The starting design is an antibody Fv modelled against a bacterial peptidase S24/S26A/S26B/S26C domain-containing protein. Nothing here is measured: structures and outcomes alike are computed predictions.

Target: MSEGSCGNEPFALRVLGDSMSPEFEEGHIIIIDPDGRAVSGAYVLAQMNGEYIFRQLHIENDRYYLKPLNANYPTLEISGFSDIHGVIVQRAGRRRSERKHYD

Starting design: VH: QVQLVQSGAEVKKPGASVKVSCKASGYDFTHEFYHWVRQAPGQGLEWMGRIFPYGGFIKYAPRLQDRVTMTRDTSTSTVYMELSSLRSEDTAVYYCARMDIELSDSPDTKDYWGQGTTVTVSS VL: DVVMTQSPLSLPVTLGQPASISCKSSQSPLKNNGNTNLNWFQQRPGQSPRRLIYKVSIRDSGVPDRFSGSGSGTDFTLKISRVEAEDVGVYYCMQRDIRQTTFGQGTRLEIK

Backbone model:
């Protein structure tokens, strides 16, 4: 089966806001892999109430949480992997020192 | 001053391919989102896809993904759109545009459009 | 996939009179804070498109205040309070989504 579908390729988005500060700052670019493996501790793109957000996935006792890195934002519970639309695999900024890969 | 300058008009036969270029100047090329949008005579705008030059990350419009290829050359600050297996209905003006893509509101980034490239497909 | 439907497709208007263009989206373009990524573009004859309105109702730099946008959910409207000769052209609504960008079919505004 071909893996050439454009809908499954990694893609870029620009970060706005500070919910994932300091790891992800406003203006950073995140690269999302729709086929990436979403494990506890991974950064994920999720959809909640018709809106896309990205958070750190936390899985505990078969329950799924979206955790911000900025303590001023709430942790949100989701129903499971069906709410996750991809895994952040790279951060980039205007400077080379802002580039980072995530396993 | 930000500018997007596109390559010149093309006349092609059905079944051929066309490659249109768009050179960005006056700006940081690699960390902006570039889109291709086409417009057939008398018709509306059709989004073809976008590319993020850092790393070459692309989203194609589903209707065109079989035939469109987008690439970039960071050394010349240029993005390219190549459309293969041309048909008469591919006759259009092809625009490149810089338009941001983010999770929330676009706070201030202006959209910039190239002048357009006319591609005519005729036997 | 998102479908954007504009009405009317042709809008003849008398100089100095108001004009109103509707755009309906098959899916809501909502964002985290309730704002929507719904834009309006103008294309004058022979020119590249130009953004007029973003976030439903915010005028882009240099856009006259006779242009206004409104709407919520899936229903959006562009209004021109007093049409001028320079307003002739085609108007497009556009929704930006992380997967794809979608334009409406366009509304051709003409002076009667």
């Amino acid at each position: 089966m071909s893996e050439g579908s454009c809908g499954n390729e990694p893609f870029a988005l620009r970060v706005l806001g500070d919910s994932m500060s300091p790891e992800f700052e406003e203006g950073h670019i995140i690269i999302i892999d729709p086929d990436g493996r979403a494990v506890s501790g991974a950064y994920v793109l999720a959809q909640m109430n018709g809106e896309y957000i990205f958070r750190q996935l936390h899985i505990e006792n078969d329950r799924y949480y979206l955790k911000p890195l900025n303590a001023n934002y709430p942790t949100l519970e989701i129903s499971g992997f069906s709410d996750i639309h991809g895994v952040i695999v790279q951060r980039a900024g205007r400077r080379r020192s802002e580039r980072k890969h995530y396993d | 001053q930000v500018q997007l300058v596109q390559s010149g008009a093309e006349v092609k036969k059905p079944g051929a391919s066309v490659k249109v270029s768009c050179k960005a100047s006056g700006y940081d090329f690699t960390h902006e989102f570039y889109h291709w949008v086409r417009q057939a005579p008398g018709q509306g705008l059709e989004w073809m896809g976008r590319i993020f030059p850092y790393g070459g990350f692309i989203k194609y419009a589903p209707r065109l993904q079989d035939r469109v290829t987008m690439t970039r050359d960071t050394s010349t600050s240029t993005v390219y759109m190549e459309l293969s297996s041309l048909r008469s209905e591919d006759t259009a003006v092809y625009y490149c545009a810089r338009m941001d893509i983010e999770l929330s509101d676009s706070p201030d980034t202006k959209d910039y459009w190239g002048q357009g490239t006319t591609v005519t497909v005729s036997s | 996939d998102v479908v954007m439907t504009q009405s009317p497709l042709s809008l003849p208007v008398t100089l100095g009179q108001p004009a109103s263009i509707s755009c309906k989206s098959s899916q809501s373009p909502l964002k985290n804070n309730g704002n929507t990524n719904l834009n309006w573009f103008q294309q004058r004859p022979g020119q590249s498109p130009r953004r007029l309105i973003y976030k439903v109702s915010i005028r882009d730099s240099g856009v006259p205040d006779r242009f206004s946008g409104s709407g919520s959910g899936t229903d959006f409207t562009l209004k021109i309070s007093r049409v001028e000769a320079e307003d002739v052209g085609v108007y497009y609504c556009m929704q930006r989504d992380i997967r794809q960008t979608t334009f409406g079919q366009g509304t051709r505004l003409e002076i009667k």

Binder residues carry H: for the heavy chain or L: for the light chain, and target residues have no prefix. Numbering is sequential along each chain.

The heavy chain lays aromatic rings over a largely nonpolar patch formed by P10, F11, A12, L13, I29 and I31. CDR-H3 makes backbone hydrogen bonds with R14, on a target strand, while acidic side chains pair with R14 and R94. The light chain reaches F11, L13, E51 and Y52. Each step applies one or more swaps to the running best and is compared with it.

Problem 1. In CDR-H2, H:Y54 rests against A92 and R99. What does H:Y54->T do?

Solution. Predicted affinity decreases, and the start remains the running best. The variant cannot be placed reliably, so its contacts are unknown. Threonine is probably too short to cover the surface that the ring does.

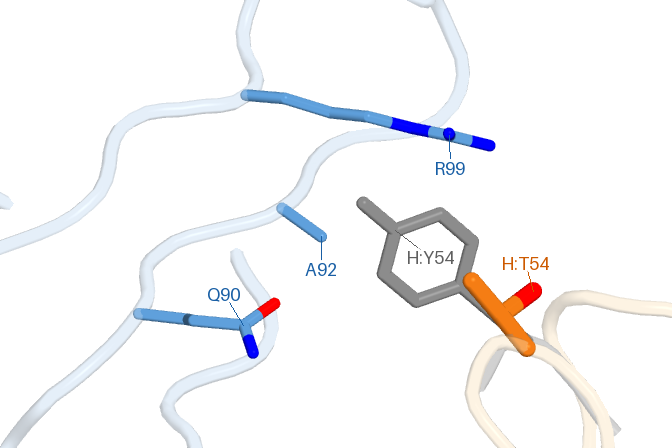
H:Y54->T near Q90, A92 and R99, with the old side chain gray, the new one orange and target residues blue. These views use one predicted model apiece and draw its polar contacts as dashes; the discussion ignores those that don't recur across predictions.

Problem 2. H:I101 in CDR-H3 touches L13 and shares a backbone hydrogen bond with R14. How does H:I101->L fare?

Solution. The swap is predicted to be neutral and is not kept. The binder shifts, leaving leucine without a steady partner and H:L103 without its backbone bond to R14. A new contact between L:L30 and Y52 may partly compensate.

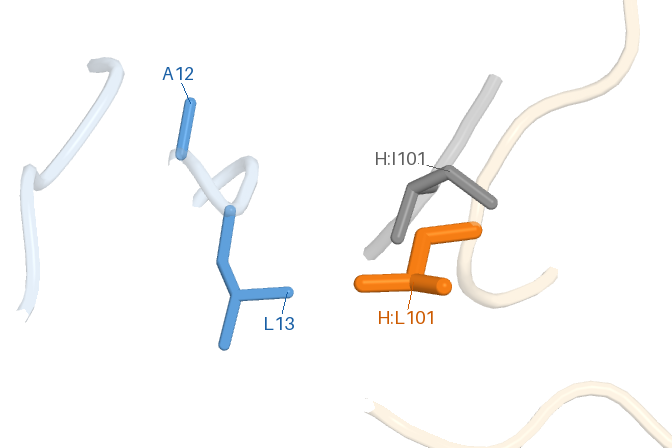
H:I101->L beside A12 and L13.

Problem 3. The CDR-H2 ring of H:F57 lies on P10, F11 and I31. What follows from H:F57->T?

Solution. Predicted affinity decreases sharply, so phenylalanine stays. No dependable pose emerges, but a small polar side chain would likely leave this hydrophobic patch poorly covered.

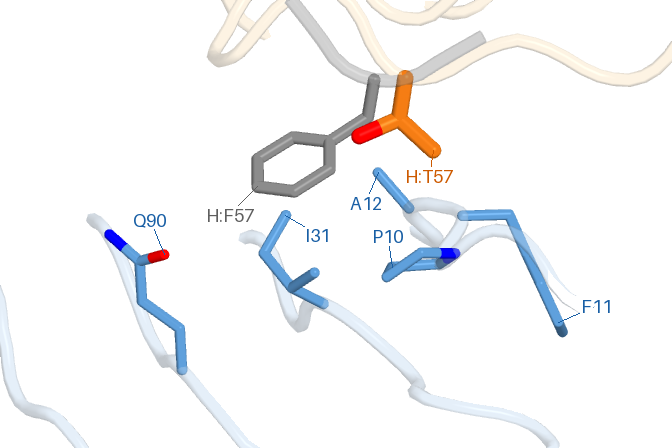
H:F57->T with P10, F11, A12, I31 and Q90.

Problem 4. L:N32 in CDR-L1 leans on E51 and hydrogen-bonds to it through the backbone. What is the effect of L:N32->G?

Solution. Predicted affinity is essentially unchanged, and asparagine is retained. Glycine only grazes E51, which suggests that the asparagine side chain contributes little here.

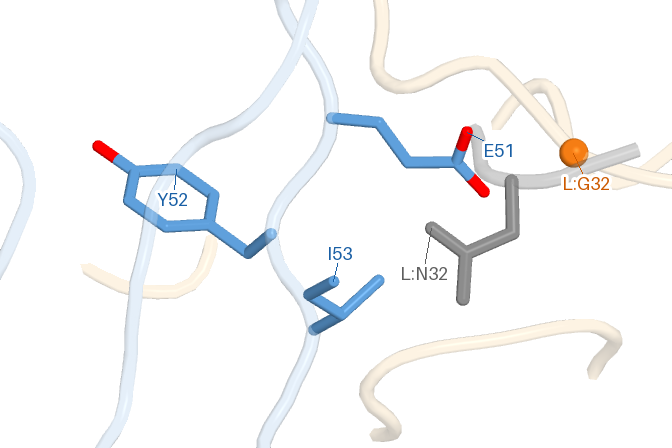
L:N32->G near E51, Y52 and I53.

Problem 5. L:R99 in CDR-L3 makes faint contact with Y52. What happens with L:R99->Y?

Solution. Predicted affinity increases, and this variant becomes the running best. Tyrosine settles against F11 and Y52 and hydrogen-bonds to H85, although L:N32 loses its packing on E51. A ring with a polar tip seems to suit this aromatic corner better than a flexible, charged chain.

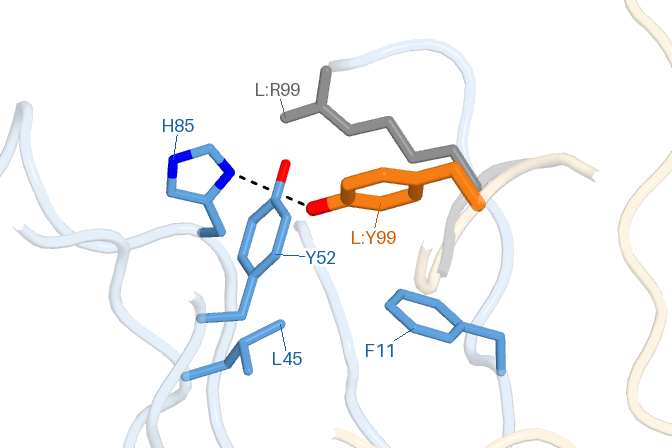
L:R99->Y among F11, L45, Y52 and H85.

Problem 6. H:F57 still covers P10, F11 and I31. How does H:F57->M compare?

Solution. The swap is predicted to be deleterious and is dropped. Methionine reaches the same residues, but H:F33 loses contact with R14 and I29. Hydrophobicity alone appears insufficient, and a rigid ring may help seat the neighboring loop.

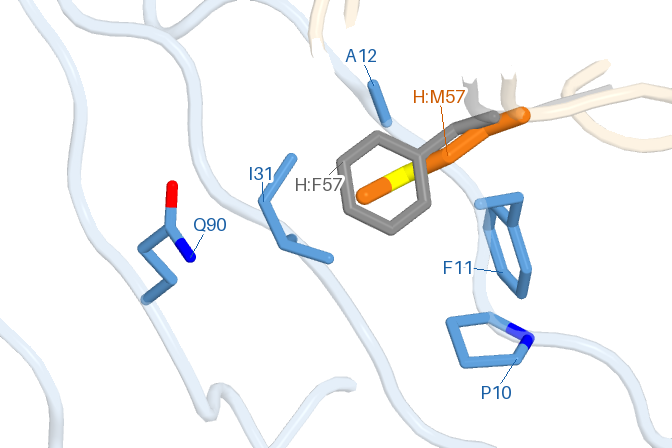
H:F57->M with P10, F11, A12, I31 and Q90.

Problem 7. In the running best, H:S104 of CDR-H3 just brushes L16. What does H:S104->K bring?

Solution. This swap is predicted to be beneficial and is carried forward. Lysine itself has no lasting contact. Elsewhere, H:L103 gains G27 and L:N33 gains L16, while R14 loses its salt bridge to H:D100 and its backbone bond to H:I101. These mixed changes do not clearly explain the gain.

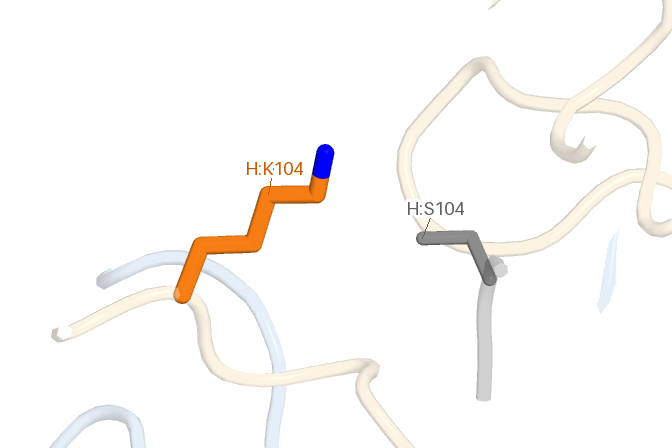
H:S104->K, with the old binder laid onto the new pose and no target residue close enough to draw.

Problem 8. Next door, H:L103 now sits against R14, E26 and G27. What is expected of H:L103->N?

Solution. A large decrease in predicted affinity leaves leucine in place. The variant's pose is uncertain. Asparagine is similar in size but polar, so the loss of nonpolar packing is a plausible cause.

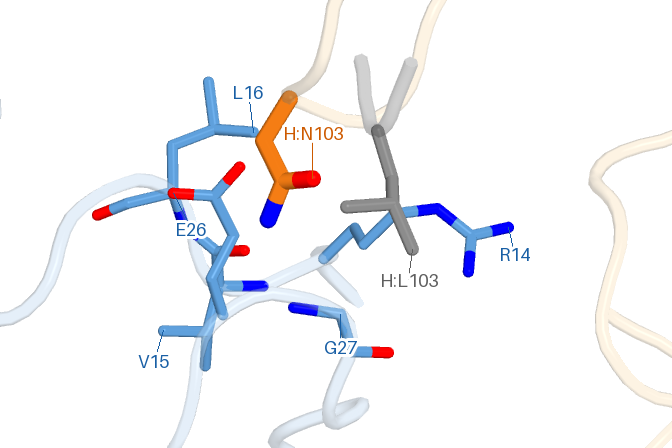
H:L103->N laid onto the earlier design's pose, near R14, V15, L16, E26 and G27.

Problem 9. L:K31 in CDR-L1 touches E51 and pairs its backbone with G50 and Y52, while L:I98 in CDR-L3 contacts F11, L13, L45 and Y52. What do L:K31->R and L:I98->V do together?

Solution. The pair is predicted to be strongly deleterious, and neither swap is kept. There is no trustworthy pose to inspect. Valine may underfill the hydrophobic site, or arginine may disturb the backbone pairing, but this step cannot separate them.

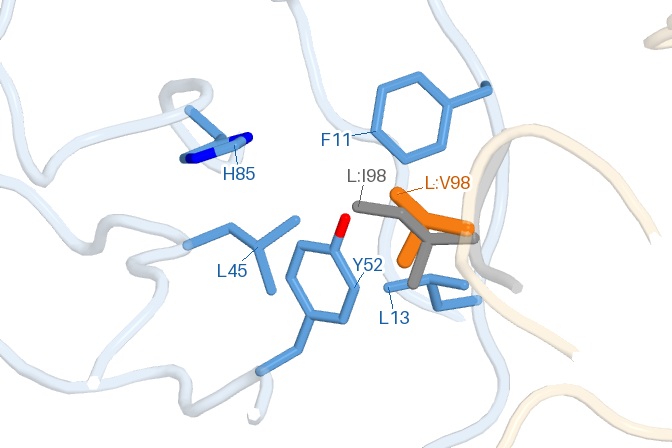
L:I98->V among F11, L13, L45, Y52 and H85.

Problem 10. H:F57 lies on P10, F11 and I31, whereas L:R96 in CDR-L3 has no stable target contact. What comes of H:F57->Y with L:R96->M?

Solution. Predicted affinity increases, and both swaps join the running best. Tyrosine keeps the ring's contacts, and methionine also lacks a steady partner. H:H31 gains hydrogen bonds to the backbone of A92 and R94, while H:E32 loses its salt bridge to R94. The benefit may be indirect, and neither swap can be credited alone.

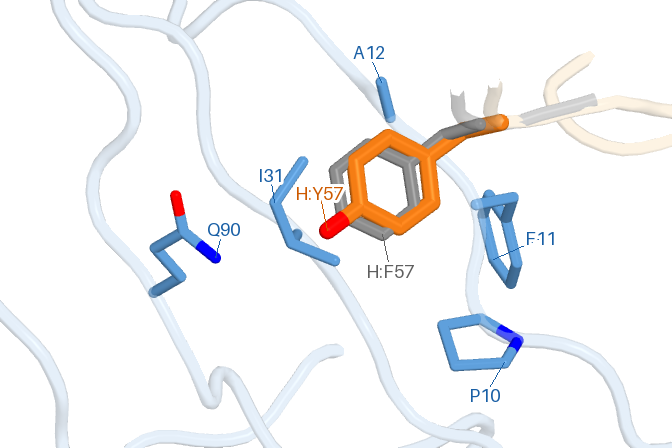
H:F57->Y with P10, F11, A12, I31 and Q90.

Problem 11. H:Y57 covers P10, F11 and I31, and nearby H:K59 also touches F11. How do H:Y57->T and H:K59->Y fare together?

Solution. Predicted affinity decreases steeply, so both are discarded. The variant has no well-defined pose. Threonine at H:57 was costly alone in step 3, making the lost ring the likelier cause, though the effect of H:Y59 is unresolved.

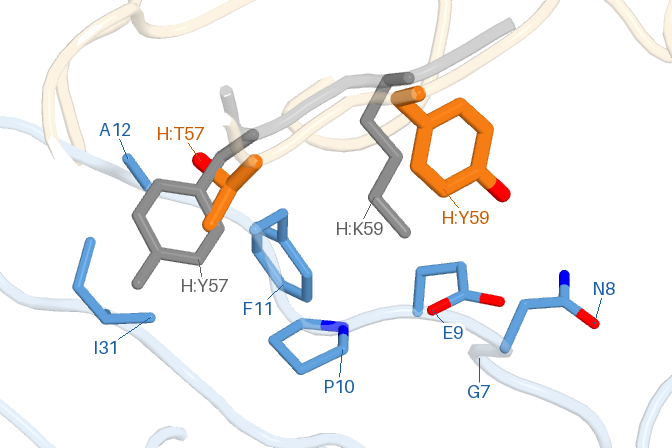
H:Y57->T and H:K59->Y near E9, P10, F11, A12 and I31.

Problem 12. H:K104 skims L16, E26 and G27, and L:L30 in CDR-L1 rests on Q47, G50 and Y52. What results from H:K104->S plus L:L30->R?

Solution. The combination is predicted to be deleterious and is set aside. Serine skims L16 and E26, arginine packs and hydrogen-bonds with Q47 and Y52, and H:H31 loses its bond to A92. Undoing step 7 could account for the decline, so arginine's own effect remains open.

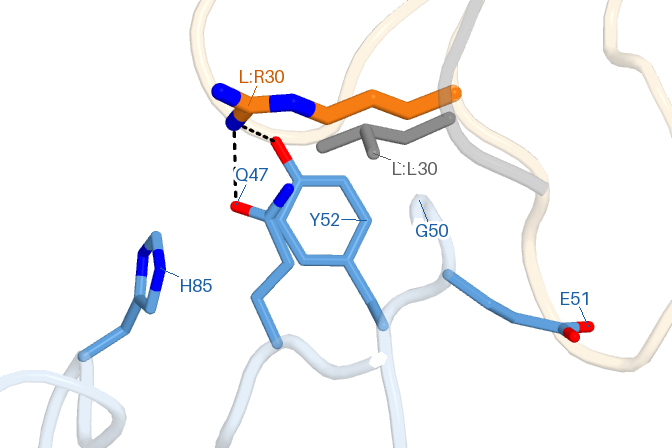
L:L30->R beside Q47, G50, E51, Y52 and H85.

Problem 13. H:F52 in CDR-H2 presses on A12 and I29. What does H:F52->M change?

Solution. Predicted affinity stays about level, and the running best stands. Methionine holds the same partners. H:Y54 gains a hydrogen bond to Q90, while H:H31 loses those to A92 and R94. Nonpolar bulk seems sufficient here, even without a ring.

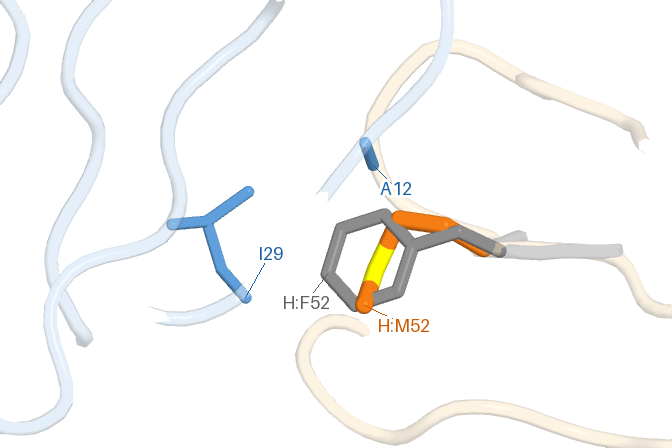
H:F52->M next to A12 and I29.

Problem 14. L:D97 in CDR-L3 lies against Y52. How does the design respond to L:D97->V?

Solution. The swap is predicted to be highly deleterious, so aspartate remains. No reliable pose is found, and the old contact hardly explains so large an effect. Aspartate might support a loop shape that branched, nonpolar valine cannot.

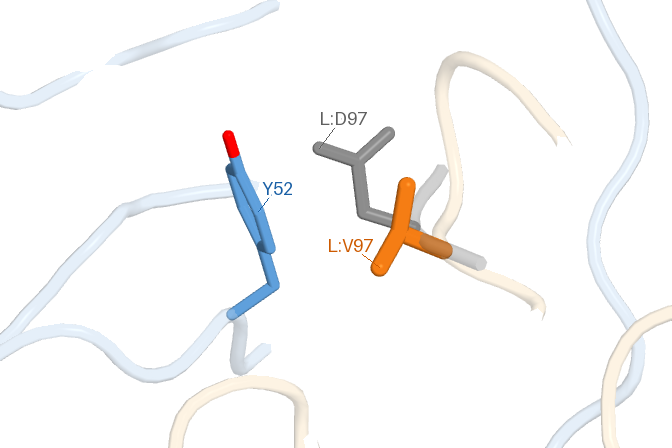
L:D97->V beside Y52.

Problem 15. H:E102 in CDR-H3 contacts R14 and L16. What is the result of H:E102->K?

Solution. Predicted affinity decreases greatly, and glutamate is kept. Lysine finds no lasting partner, the binder moves, and H:H31 loses contacts with A92, G93 and R94. Repulsion between lysine and R14 is a reasonable explanation.

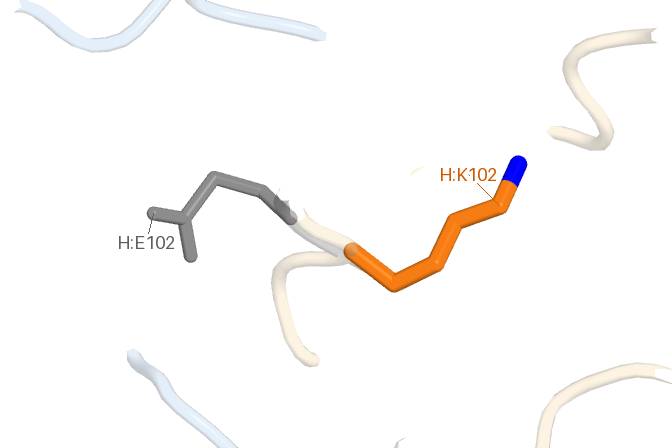
H:E102->K, with the old binder superposed on the new pose and no target residue near enough to show.

Problem 16. H:D28 in CDR-H1 lies against R94 and forms a salt bridge with it. What does H:D28->Q do?

Solution. It is predicted to be strongly deleterious and is not adopted. Glutamine makes only a hydrogen bond to R94, and H:H31 loses contacts with A92, G93 and R94. H:E32 picks up a salt bridge to R94 and H:Y54 bonds to Q90, apparently without making up the difference. A short acid at H:28 probably anchors CDR-H1 to this target loop.

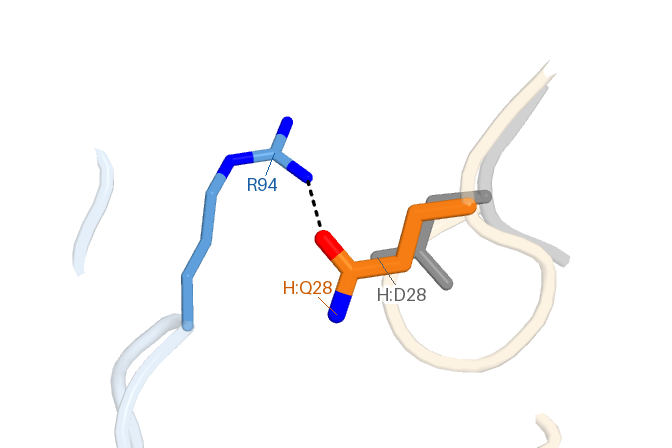
H:D28->Q facing R94.

Problem 17. H:F33 in CDR-H1 sits over A12, L13 and I29. What follows from H:F33->D?

Solution. There is a large decrease in predicted affinity, and phenylalanine stays. Aspartate scarcely reaches A12. The pose changes, bringing H:H31 and H:Y54 onto I29 and H:F52 onto L13, while H:H31 loses hydrogen bonds to R14, A92 and R94. A small charged group is likely a poor match for this nonpolar strand surface.

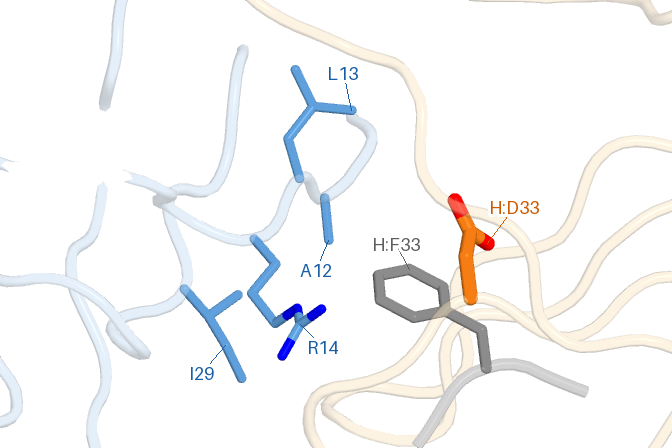
H:F33->D with A12, L13, R14 and I29.

Problem 18. L:L30 touches Q47, G50 and Y52, and L:I98 touches F11, L13 and Y52. What happens with L:L30->T and L:I98->M?

Solution. Together they are predicted to be severely deleterious, and neither is retained. Threonine keeps only a glancing contact with G50, while methionine holds isoleucine's partners and adds L45. Elsewhere, L:N33 loses L16, L:Y99 loses its packing on H85, and H:H31 loses its bond to R94. Lost bulk at L:30 or crowding at L:98 could each be responsible.

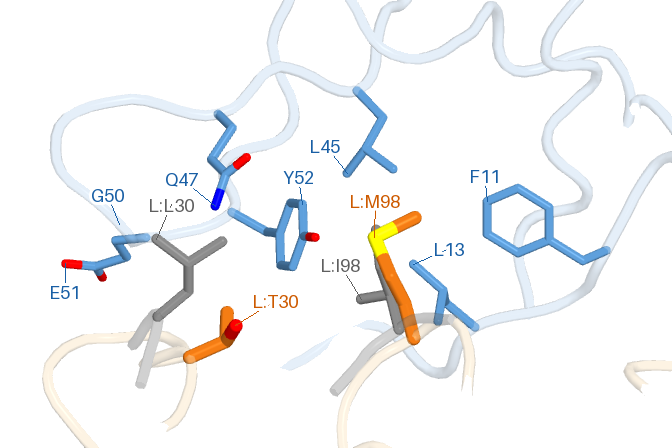
L:I98->M and L:L30->T among F11, L13, L45, Q47, G50, E51 and Y52.

The best design in the series carries L:R99->Y, H:S104->K, H:F57->Y and L:R96->M. Its predicted affinity is far higher than that of the start, and its interface is modelled with confidence.

Final design: VH: QVQLVQSGAEVKKPGASVKVSCKASGYDFTHEFYHWVRQAPGQGLEWMGRIFPYGGYIKYAPRLQDRVTMTRDTSTSTVYMELSSLRSEDTAVYYCARMDIELKDSPDTKDYWGQGTTVTVSS VL: DVVMTQSPLSLPVTLGQPASISCKSSQSPLKNNGNTNLNWFQQRPGQSPRRLIYKVSIRDSGVPDRFSGSGSGTDFTLKISRVEAEDVGVYYCMQMDIYQTTFGQGTRLEIK

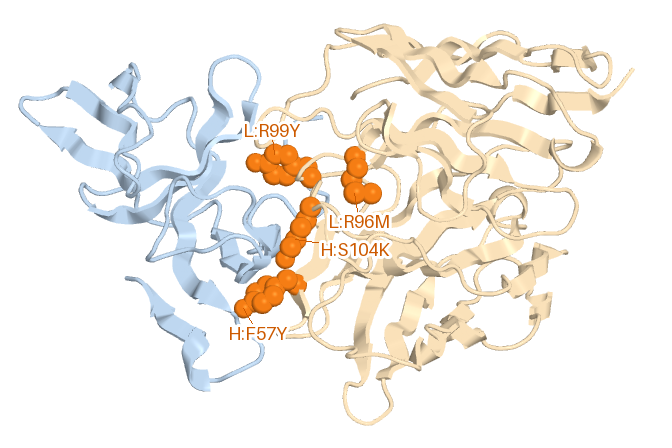
The whole final complex, with the target pale blue, the binder pale orange and side chains that differ from the start as orange spheres.

Against this target, the predictions favor large hydrophobic side chains over the patch from P10 to L13, I29 and I31. That means phenylalanine at H:33 and an aromatic ring at H:57, while H:52 accepts phenylalanine or methionine. They also favor tyrosine at H:54, against A92 and R99, and at L:99, where it covers F11 and hydrogen-bonds to H85.

Near the target's R94 and R14, acids are preferred: H:D28 and H:E102 respectively. H:E32 and H:D100 both pair with R14 in the final model, though neither is varied. H:L103, H:K104 and L:D97 outperform the alternatives tried, possibly by shaping their loops, since the first two have no firm contact in the final model. L:L30, L:K31 and L:I98 around Y52 are best retained, although that evidence comes only from paired swaps.

The predictions disfavor trading interface rings for small polar or charged residues, placing a positive charge at H:102, and removing the acid at H:28 or L:97.